Tuning an antibody against a KTSC domain

The target is a KTSC domain-containing protein from Flavobacteriaceae, possibly just one domain of it. The site combines helices, strands and loops, with aromatic side chains among polar and charged ones.

Target sequence: MEKYSNKRGNSPITYFQIENNRIIVQFKEGKSYTYSHLKAGRHHVEQMKTLARTGSGLCAYITQNVRFKYD

Starting antibody Fv: VH: EVQLQQSGAELVKPGASVKLSCTASGFSISRYAMHWVKQRPEQGLEWIGRIFLFNGELKYDPKFQGKATITADTSSNAAYLQLSSLTSEDTAVYFCARLFDEFTYWGQGTLVTVSS VL: DIVLTQSPASLAVSLGQRATISCRASESLIMLGLNWLHWYQQKPGQPPKLLIYRASNLASGIPTRFSGSGSRTDFTLTINPVEADDVATYYCQQDATTYAAFGGGTKLEIK

Backbone model:
């Protein structure tokens, strides 16, 4: 897993892992959530990959668009 | 400015059905989950269910299964609550709400009175 | 389903004193690293009004004498100092799952 840059310093996200059809996101309590093309939709997963690499806005995106759409 | 405008009070007979509306302005109902909440006179808040058109999500509290039907229409930017087989237990104020953290907004409520 | 238990059911507090309202969840409300517990104020004939979102964040336009604290299963709304305008019923609400749930409410009165 790669470390999330957390450029704003206030995100609960710690690590992420990008795979072809999904992204795995780990939060500060140690729990990981998987967002797949199938469950969360391709558009959302691809946008989450971009935000993960950028290091800003990923948590807000998840809570607004795919809050319960993890595997 | 975000607003949720609900339809007017209803006086209905037992056994009938009623359909309540909640029209949104300042946002698209397709982008947020829309919730319905019941409050009987002098009682607490009971969550009925929600609809989230973006994800095709429709969820009900089990005790409202068969009683309540939630729908929404993007062309009118409105959510609807239909209540069937009305009894005196259905006499309440019904709220629609967008329940989303700091962006939470409530409609003014619609009184439904079930009377013979 | 997650059950929210509020205590007390009613509370009488003198003007200028502290009011403390408790909400306990049957399961942890932590999801995505956040506590999904919200507090509302409701006055007769009005819809609920958001006071606190995600356990401790003050909603826009709400006085700083309102505060929220707690985590996981145990949460507290504090009103300090209590003013006459605070006479209302207070509800906690969770959305940590696909079912939203409300606590039973706490009625605040001035004694």
């Amino acid at each position: 897993m790669e470390k999330y840059s957390n450029k704003r310093g206030n995100s609960p996200i710690t690590y992420f892992q990008i795979e072809n059809n999904r992204i795995i996101v780990q939060f500060k309590e140690g729990k990981s959530y998987t967002y797949s093309h199938l469950k969360a939709g391709r558009h959302h997963v691809e946008q989450m990959k971009t935000l993960a690499r950028t290091g800003s806005g990923l948590c807000a995106y998840i809570t607004q668009n795919v809050r319960f759409k993890y595997d | 400015e975000v607003q949720l405008q609900q339809s007017g009070a209803e006086l209905v007979k037992p056994g009938a059905s009623v359909k309540l509306s909640c029209t949104a302005s300042g946002f698209s109902i397709s982008r947020y989950a829309m919730h319905w909440v019941k409050q009987r006179p002098e009682q607490g808040l009971e969550w009925i269910g929600r609809i989230f058109l973006f994800n095709g999500e429709l969820k009900y509290d089990p005790k409202f299964q068969g009683k309540a039907t939630i729908t929404a229409d993007t062309s009118s930017n409105a959510a609807y609550l239909q209540l069937s087989s009305l009894t005196s237990e259905d006499t309440a104020v019904y709220f629609c709400a967008r329940l989303f953290d700091e962006f939470t907004y409530w409609g003014q409520g619609t009184l439904v009175t079930v009377s013979s | 389903d997650i059950v929210l238990t509020q205590s007390p059911a009613s509370l009488a507090v003198s003007l200028g004193q502290r009011a403390t309202i408790s909400c306990r969840a049957s399961e942890s409300l932590i999801m995505l690293g956040l506590n999904w517990l919200h507090w509302y104020q409701q006055k007769p004939g009005q819809p609920p009004k958001l006071l606190i979102y995600r356990a401790s964040n003050l909603a826009s336009g709400i006085p700083t004498r309102f505060s929220g604290s707690g985590s996981r299963t145990d949460f507290t709304l504090t009103i300090n100092p209590v003013e006459a305008d605070d006479v209302a019923t207070y509800y906690c609400q969770q959305d940590a799952t696909t079912y939203a749930a409300f606590g039973g409410g706490t009625k605040l009165e001035i004694k």

H: and L: mark the antibody's heavy and light chains, each numbered sequentially. Residues without a prefix, such as the histidine H44, are the target's. The structures here are models, so every binding effect is a prediction, not a measurement. Each round compares one mutation with the parent, the best design so far.

1. Would the antibody hold the target more firmly with L:L34→M in CDR-L1? Result: yes, more firmly, the prediction says. Leucine rests against P12; methionine keeps that contact and adds C59, although H:F100 loses touch with R67. The longer, flexible side chain probably reaches more of this nonpolar patch. The mutation joins the parent.

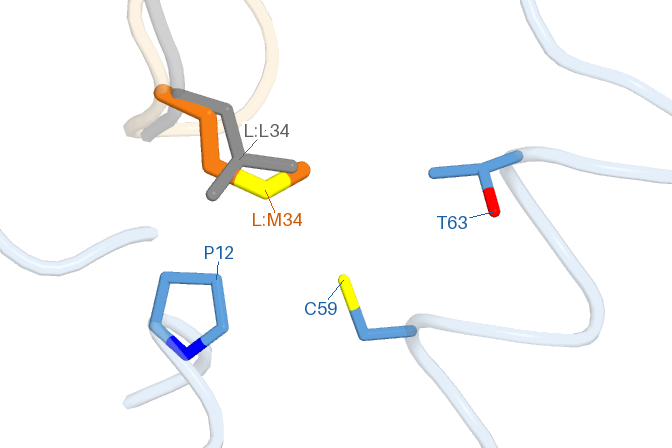
L:L34→M near P12, C59 and T63, with the old side chain gray, the new one orange and target residues blue. In every panel, a dashed line is a polar contact in that particular model; only those that persist from model to model count as bonds in the text.

2. Does H:F54→V in CDR-H2 leave binding better or worse? Result: neither; predicted binding is about equal. Phenylalanine lies against H44 and N65, while the shorter valine makes no lasting contact. The ring therefore seems to contribute little at this polar spot. The parent stays.

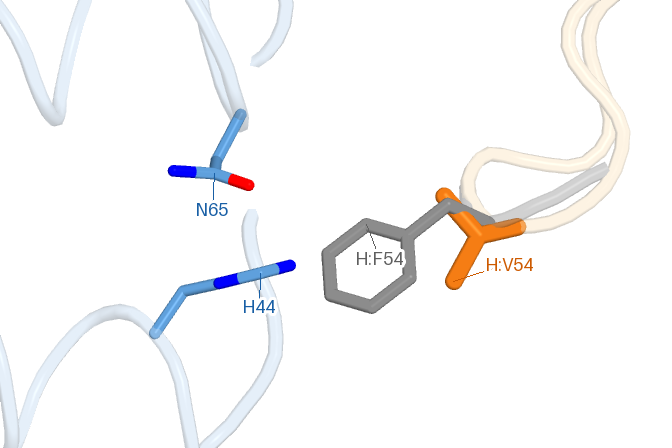
H:F54→V beside H44 and N65.

3. Would ordering L:L32→F, in CDR-L1, give you a better binder? Result: no, a worse one is predicted. Leucine nestles among F27, Y33 and I62, with a backbone hydrogen bond to Y33. Phenylalanine touches the same residues plus T63 and R67, but that bond disappears and L:M34 leaves C59. The ring may be too bulky for the loop to seat properly, so leucine stays.

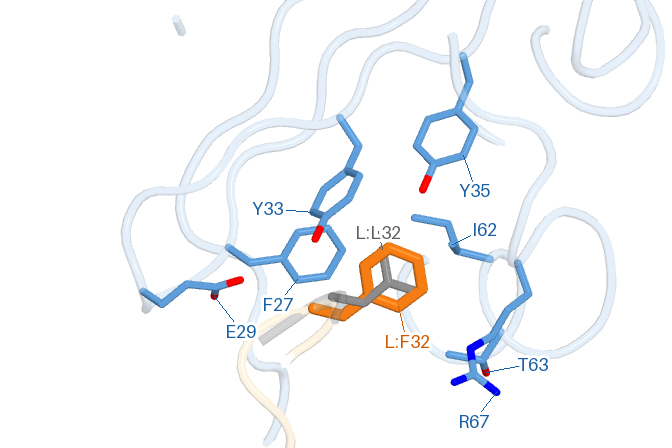
L:L32→F among F27, Y33, I62, T63 and R67.

4. Does L:G33→E in CDR-L1 make the antibody stick better? Result: no, modeled binding stays roughly where it was. Glycine only grazes P12, F27 and K28. Glutamate contacts F27, E29 and K31 and hydrogen-bonds to the backbone of K28, E29 and K31. However, it brings a negative charge close to E29, and amid other contact shifts L:L32 loses its bond to Y33. Gains and costs plausibly cancel, and glycine remains.

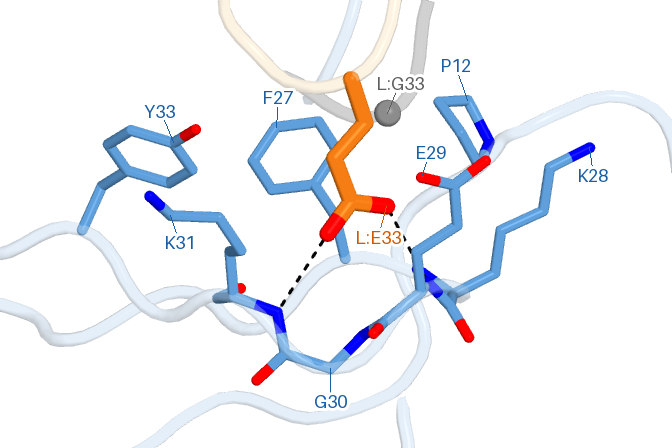
L:G33→E near F27, K28, E29 and K31.

5. What does the framework mutation L:W36→D do to binding strength? Result: predicted strength falls sharply. Tryptophan lies against T63 and R67; with aspartate, the model finds no reliable placement for the antibody. An acid might seem a natural partner for arginine, but the broad ring probably supplies a surface, or support for nearby loops, that a small charged group cannot. Tryptophan is kept.

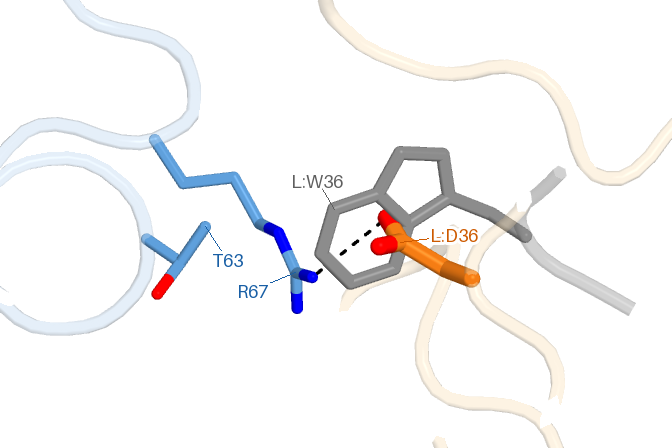
L:W36→D beside T63 and R67.

6. Would the grip be firmer with L:T98→P in CDR-L3? Result: yes, it is predicted to be firmer. Both residues touch F68, and H:F54 loses N65, so no added contact explains the gain. Proline may stiffen the loop or offer the aromatic ring a more suitable nonpolar face. The parent now carries L:M34 and L:P98.

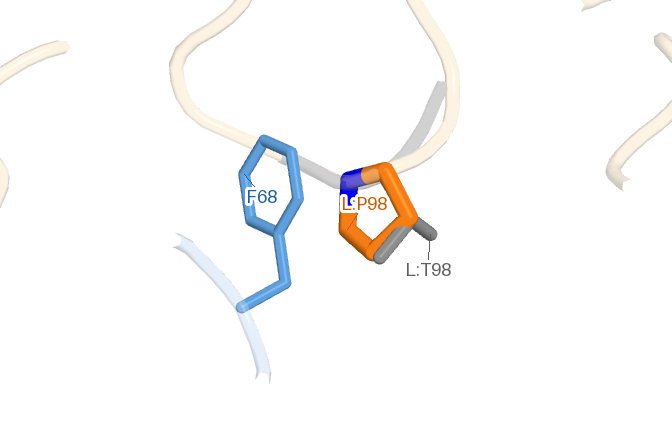
L:T98→P beside F68.

7. On this new parent, does L:L32→F leave binding better or worse? Result: worse, in the prediction. Phenylalanine again extends to T63 and R67 and gives up the backbone bond to Y33. This time L:M34 loses both P12 and C59, suggesting that extra bulk unsettles the neighboring part of the loop. Leucine stays.

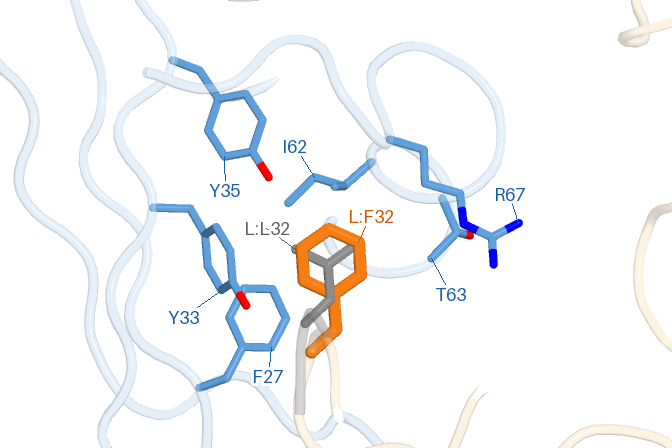
L:L32→F amid F27, Y33, I62, T63 and R67.

8. Would H:F100→W in CDR-H3 buy you a better binder? Result: no, an equivalent one is expected. Either ring leans on Q64, so the larger one finds no new partner. Elsewhere, H:F54 regains N65 while H:E57 parts from K69. The parent is unchanged.

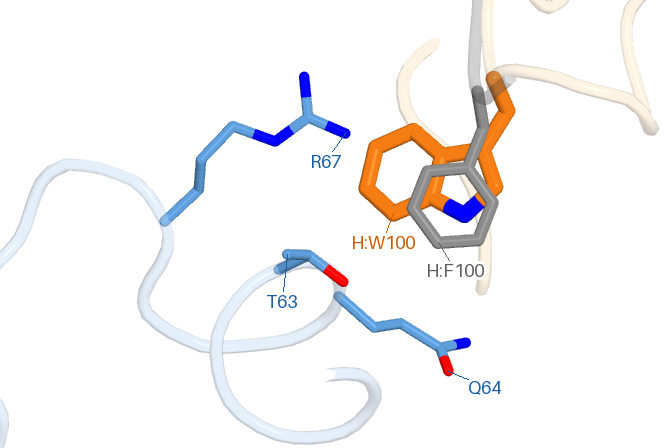
H:F100→W near T63, Q64 and R67.

9. Does L:L32→S help the antibody stick? Result: no, it makes predicted binding far worse. Serine preserves the backbone bond to Y33 and still touches F27, but loses leucine's side-chain contact with Y33 and I62. The bond alone is evidently not enough. Together with the phenylalanine results, this suggests a hydrophobic pocket that must be filled without crowding. Leucine is retained.

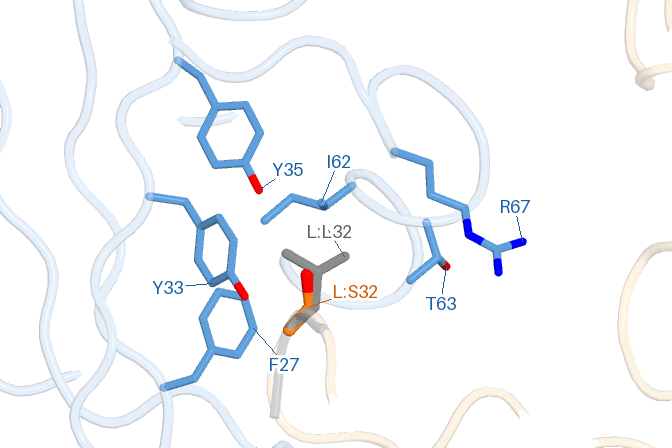
L:L32→S facing F27, Y33 and I62.

10. How does L:M31→L in CDR-L1 affect binding strength? Result: computed strength is essentially unaffected. Methionine meets R67 and F68, and leucine adds Y33 and Y70. Hydrogen bonds also appear from the H:R31 backbone to Q64 and from H:N55 to H44. Despite the extra contacts, either nonpolar side chain seems adequate here, and methionine stays.

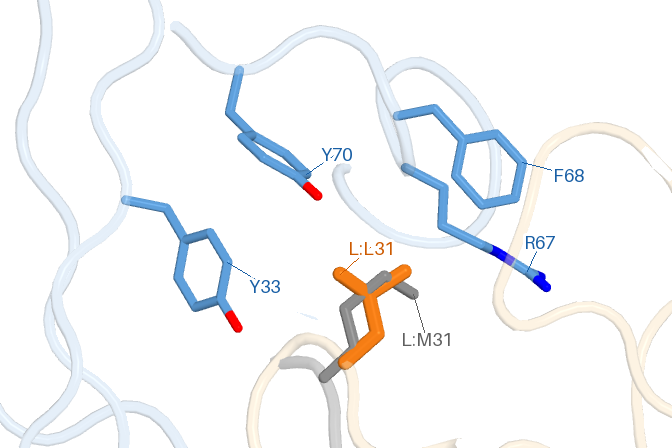
L:M31→L near Y33, R67, F68 and Y70.

11. Would the antibody hold on more firmly with L:A96→W in CDR-L3? Result: no, less firmly, as modeled. Like alanine, tryptophan only brushes F68. The same heavy-chain bonds as in round 10 appear, and L:M31 reaches Y70, so the contacts do not explain the decline. The large ring may disturb the loop's own shape. Alanine remains.

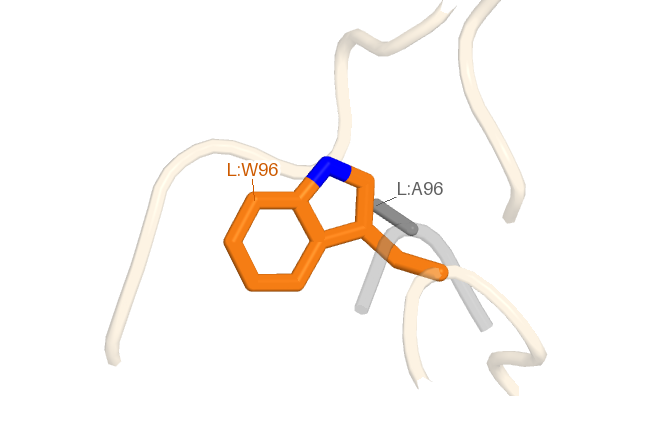
L:A96→W, with no target residue close enough to be drawn.

12. Does L:I30→F in CDR-L1 leave binding better or worse? Result: better, by prediction. Both side chains lie against E29. The H:R31 bond to Q64 and the H:N55 bond to H44 form, while H:E57 loses K69. Those bonds also appeared in rounds 10 and 11 without an overall gain, so they are an incomplete explanation. The ring may cover E29 better or steady the loop. L:F30 joins L:M34 and L:P98 in the parent.

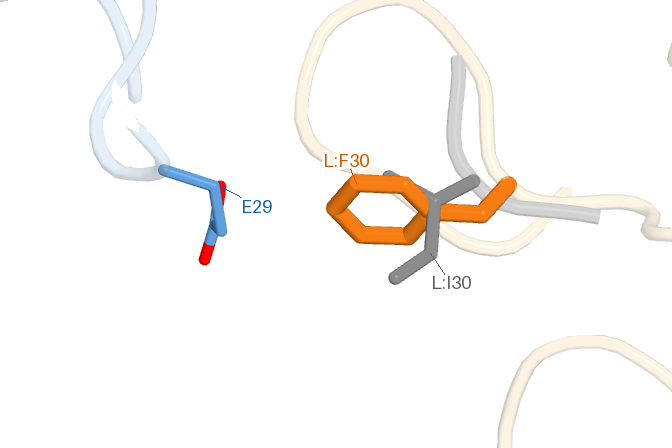
L:I30→F beside E29.

13. With L:F30 in place, would ordering L:M31→L give you a better binder? Result: no, the prediction is for an equivalent one. Leucine keeps F68 and trades R67 for Y33 and Y70, while the L:G33 backbone bonds to E29. The position again seems tolerant of either side chain. The parent keeps methionine.

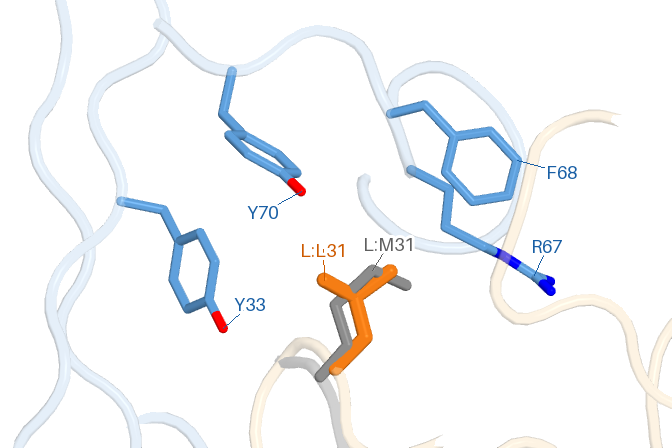
L:M31→L among Y33, R67, F68 and Y70.

14. Does L:L32→F make the current parent stick better? Result: no, it makes modeled binding worse. Leucine now reaches R67 itself, so phenylalanine adds only T63, again losing the backbone bond to Y33. H:F54 gains N65, but L:M34 leaves P12, H:N55 loses its bond to H44, and a salt bridge between H:E57 and K69 breaks. Crowding remains the likely cause, and leucine stays.

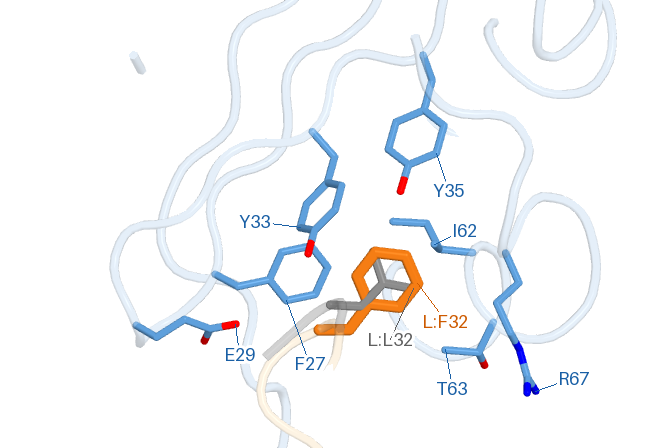
L:L32→F surrounded by F27, Y33, I62, T63 and R67.

15. What is the impact of H:N55→A in CDR-H2? Result: predicted binding strength decreases. Asparagine hydrogen-bonds to H44 and to the backbone of N65. Alanine's methyl group cannot do this, and a new bond from its backbone to K69, plus H:F54 touching N65, apparently fails to compensate. Asparagine is kept.

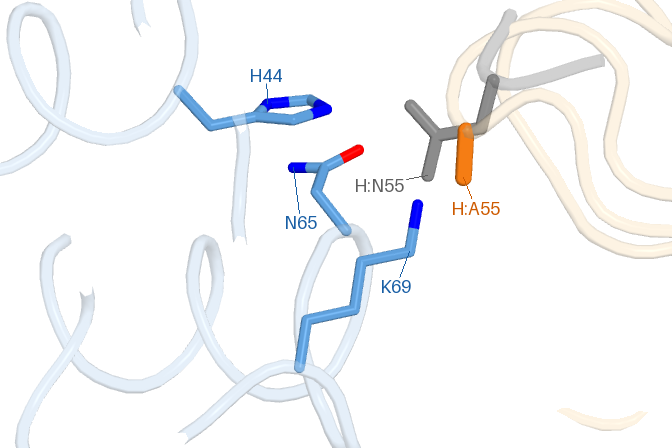
H:N55→A near H44, N65 and K69.

16. Would H:F52→Q in CDR-H2 give a firmer hold? Result: no, the expected hold is about as firm as before. Phenylalanine skims Q64 and N65, whereas glutamine hydrogen-bonds to the Q64 backbone. A bond at the edge of an interface may gain little over bonding to water. The parent stands.

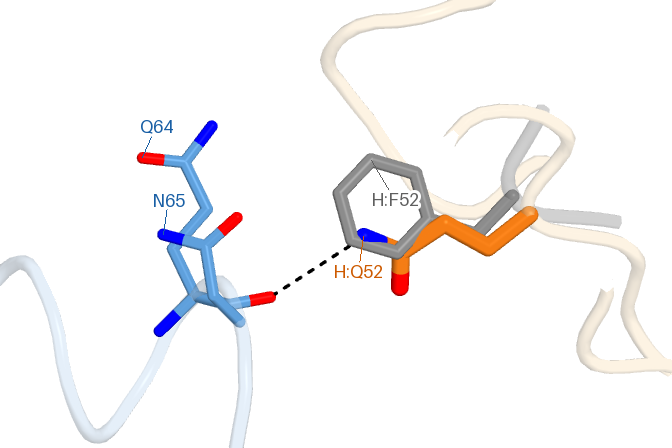
H:F52→Q beside Q64 and N65.

17. Does L:A96→P leave binding better or worse? Result: far worse, according to the prediction. Alanine has only a glancing contact with F68, yet with proline no dependable arrangement of the complex emerges. Since tryptophan also did harm, this position probably shapes CDR-L3, which presents L:D95 to R67 and L:P98 to F68. Alanine stays.

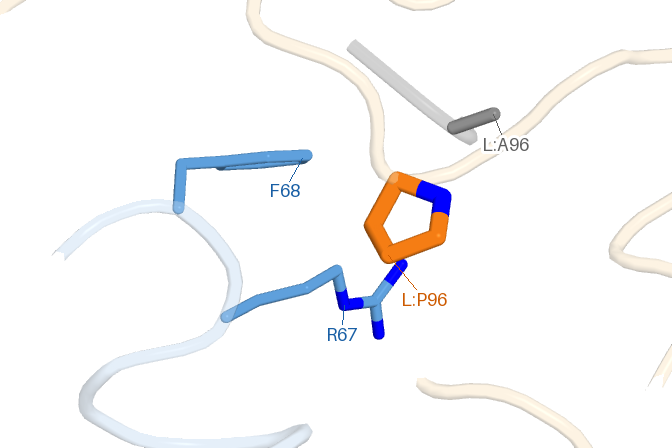
L:A96→P laid onto the parent's pose, near R67 and F68.

18. Would ordering L:F30→P give you a better binder? Result: no, a much worse one is predicted. Phenylalanine rests against E29, while proline has no persistent target contact. Proline lacks the reach of isoleucine or phenylalanine, and its constrained backbone may also distort CDR-L1. Phenylalanine is retained.

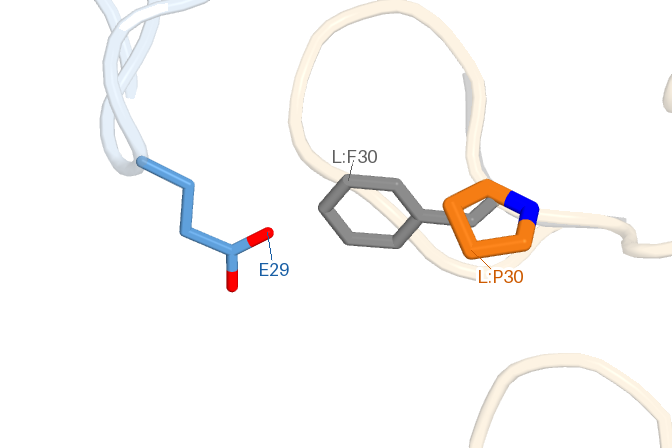
L:F30→P near E29.

The best design is the parent from round 12, carrying L:I30→F, L:L34→M and L:T98→P. It is predicted to bind far better than the start, with moderate confidence in the modeled interface.

Final antibody Fv: VH: EVQLQQSGAELVKPGASVKLSCTASGFSISRYAMHWVKQRPEQGLEWIGRIFLFNGELKYDPKFQGKATITADTSSNAAYLQLSSLTSEDTAVYFCARLFDEFTYWGQGTLVTVSS VL: DIVLTQSPASLAVSLGQRATISCRASESLFMLGMNWLHWYQQKPGQPPKLLIYRASNLASGIPTRFSGSGSRTDFTLTINPVEADDVATYYCQQDATPYAAFGGGTKLEIK

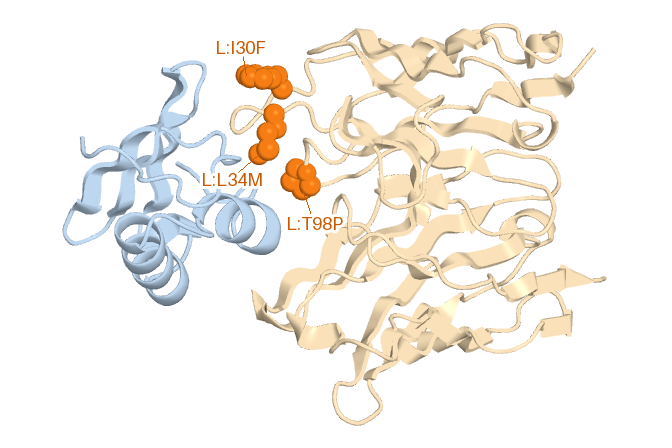
The final complex, with the target pale blue, the antibody pale orange and side chains that differ from the start as orange spheres.

What does this target want from a binder? The predictions favor a close, largely hydrophobic fit from the light chain. L:32 needs a medium nonpolar side chain such as leucine among F27, Y33 and I62, with its backbone bonded to Y33. Around it, they favor phenylalanine at L:30 against E29, methionine at L:34 spanning P12 and C59, tryptophan at L:36 against T63 and R67, and proline at L:98 against F68. L:31 accepts methionine or leucine.

Among polar contacts, the predictions favor asparagine at H:55, bonding to H44 and N65. The modeled salt bridges from L:D95 to R67 and H:E57 to K69 are not tested directly. The mutations tried at H:52, H:54, H:100 and L:33 make little predicted difference.

The predictions argue against phenylalanine or serine at L:32, aspartate at L:36, alanine at H:55, proline at L:30, and tryptophan or proline in place of the small L:A96. Across these models, fit and probably loop shape matter more than simply adding contacts.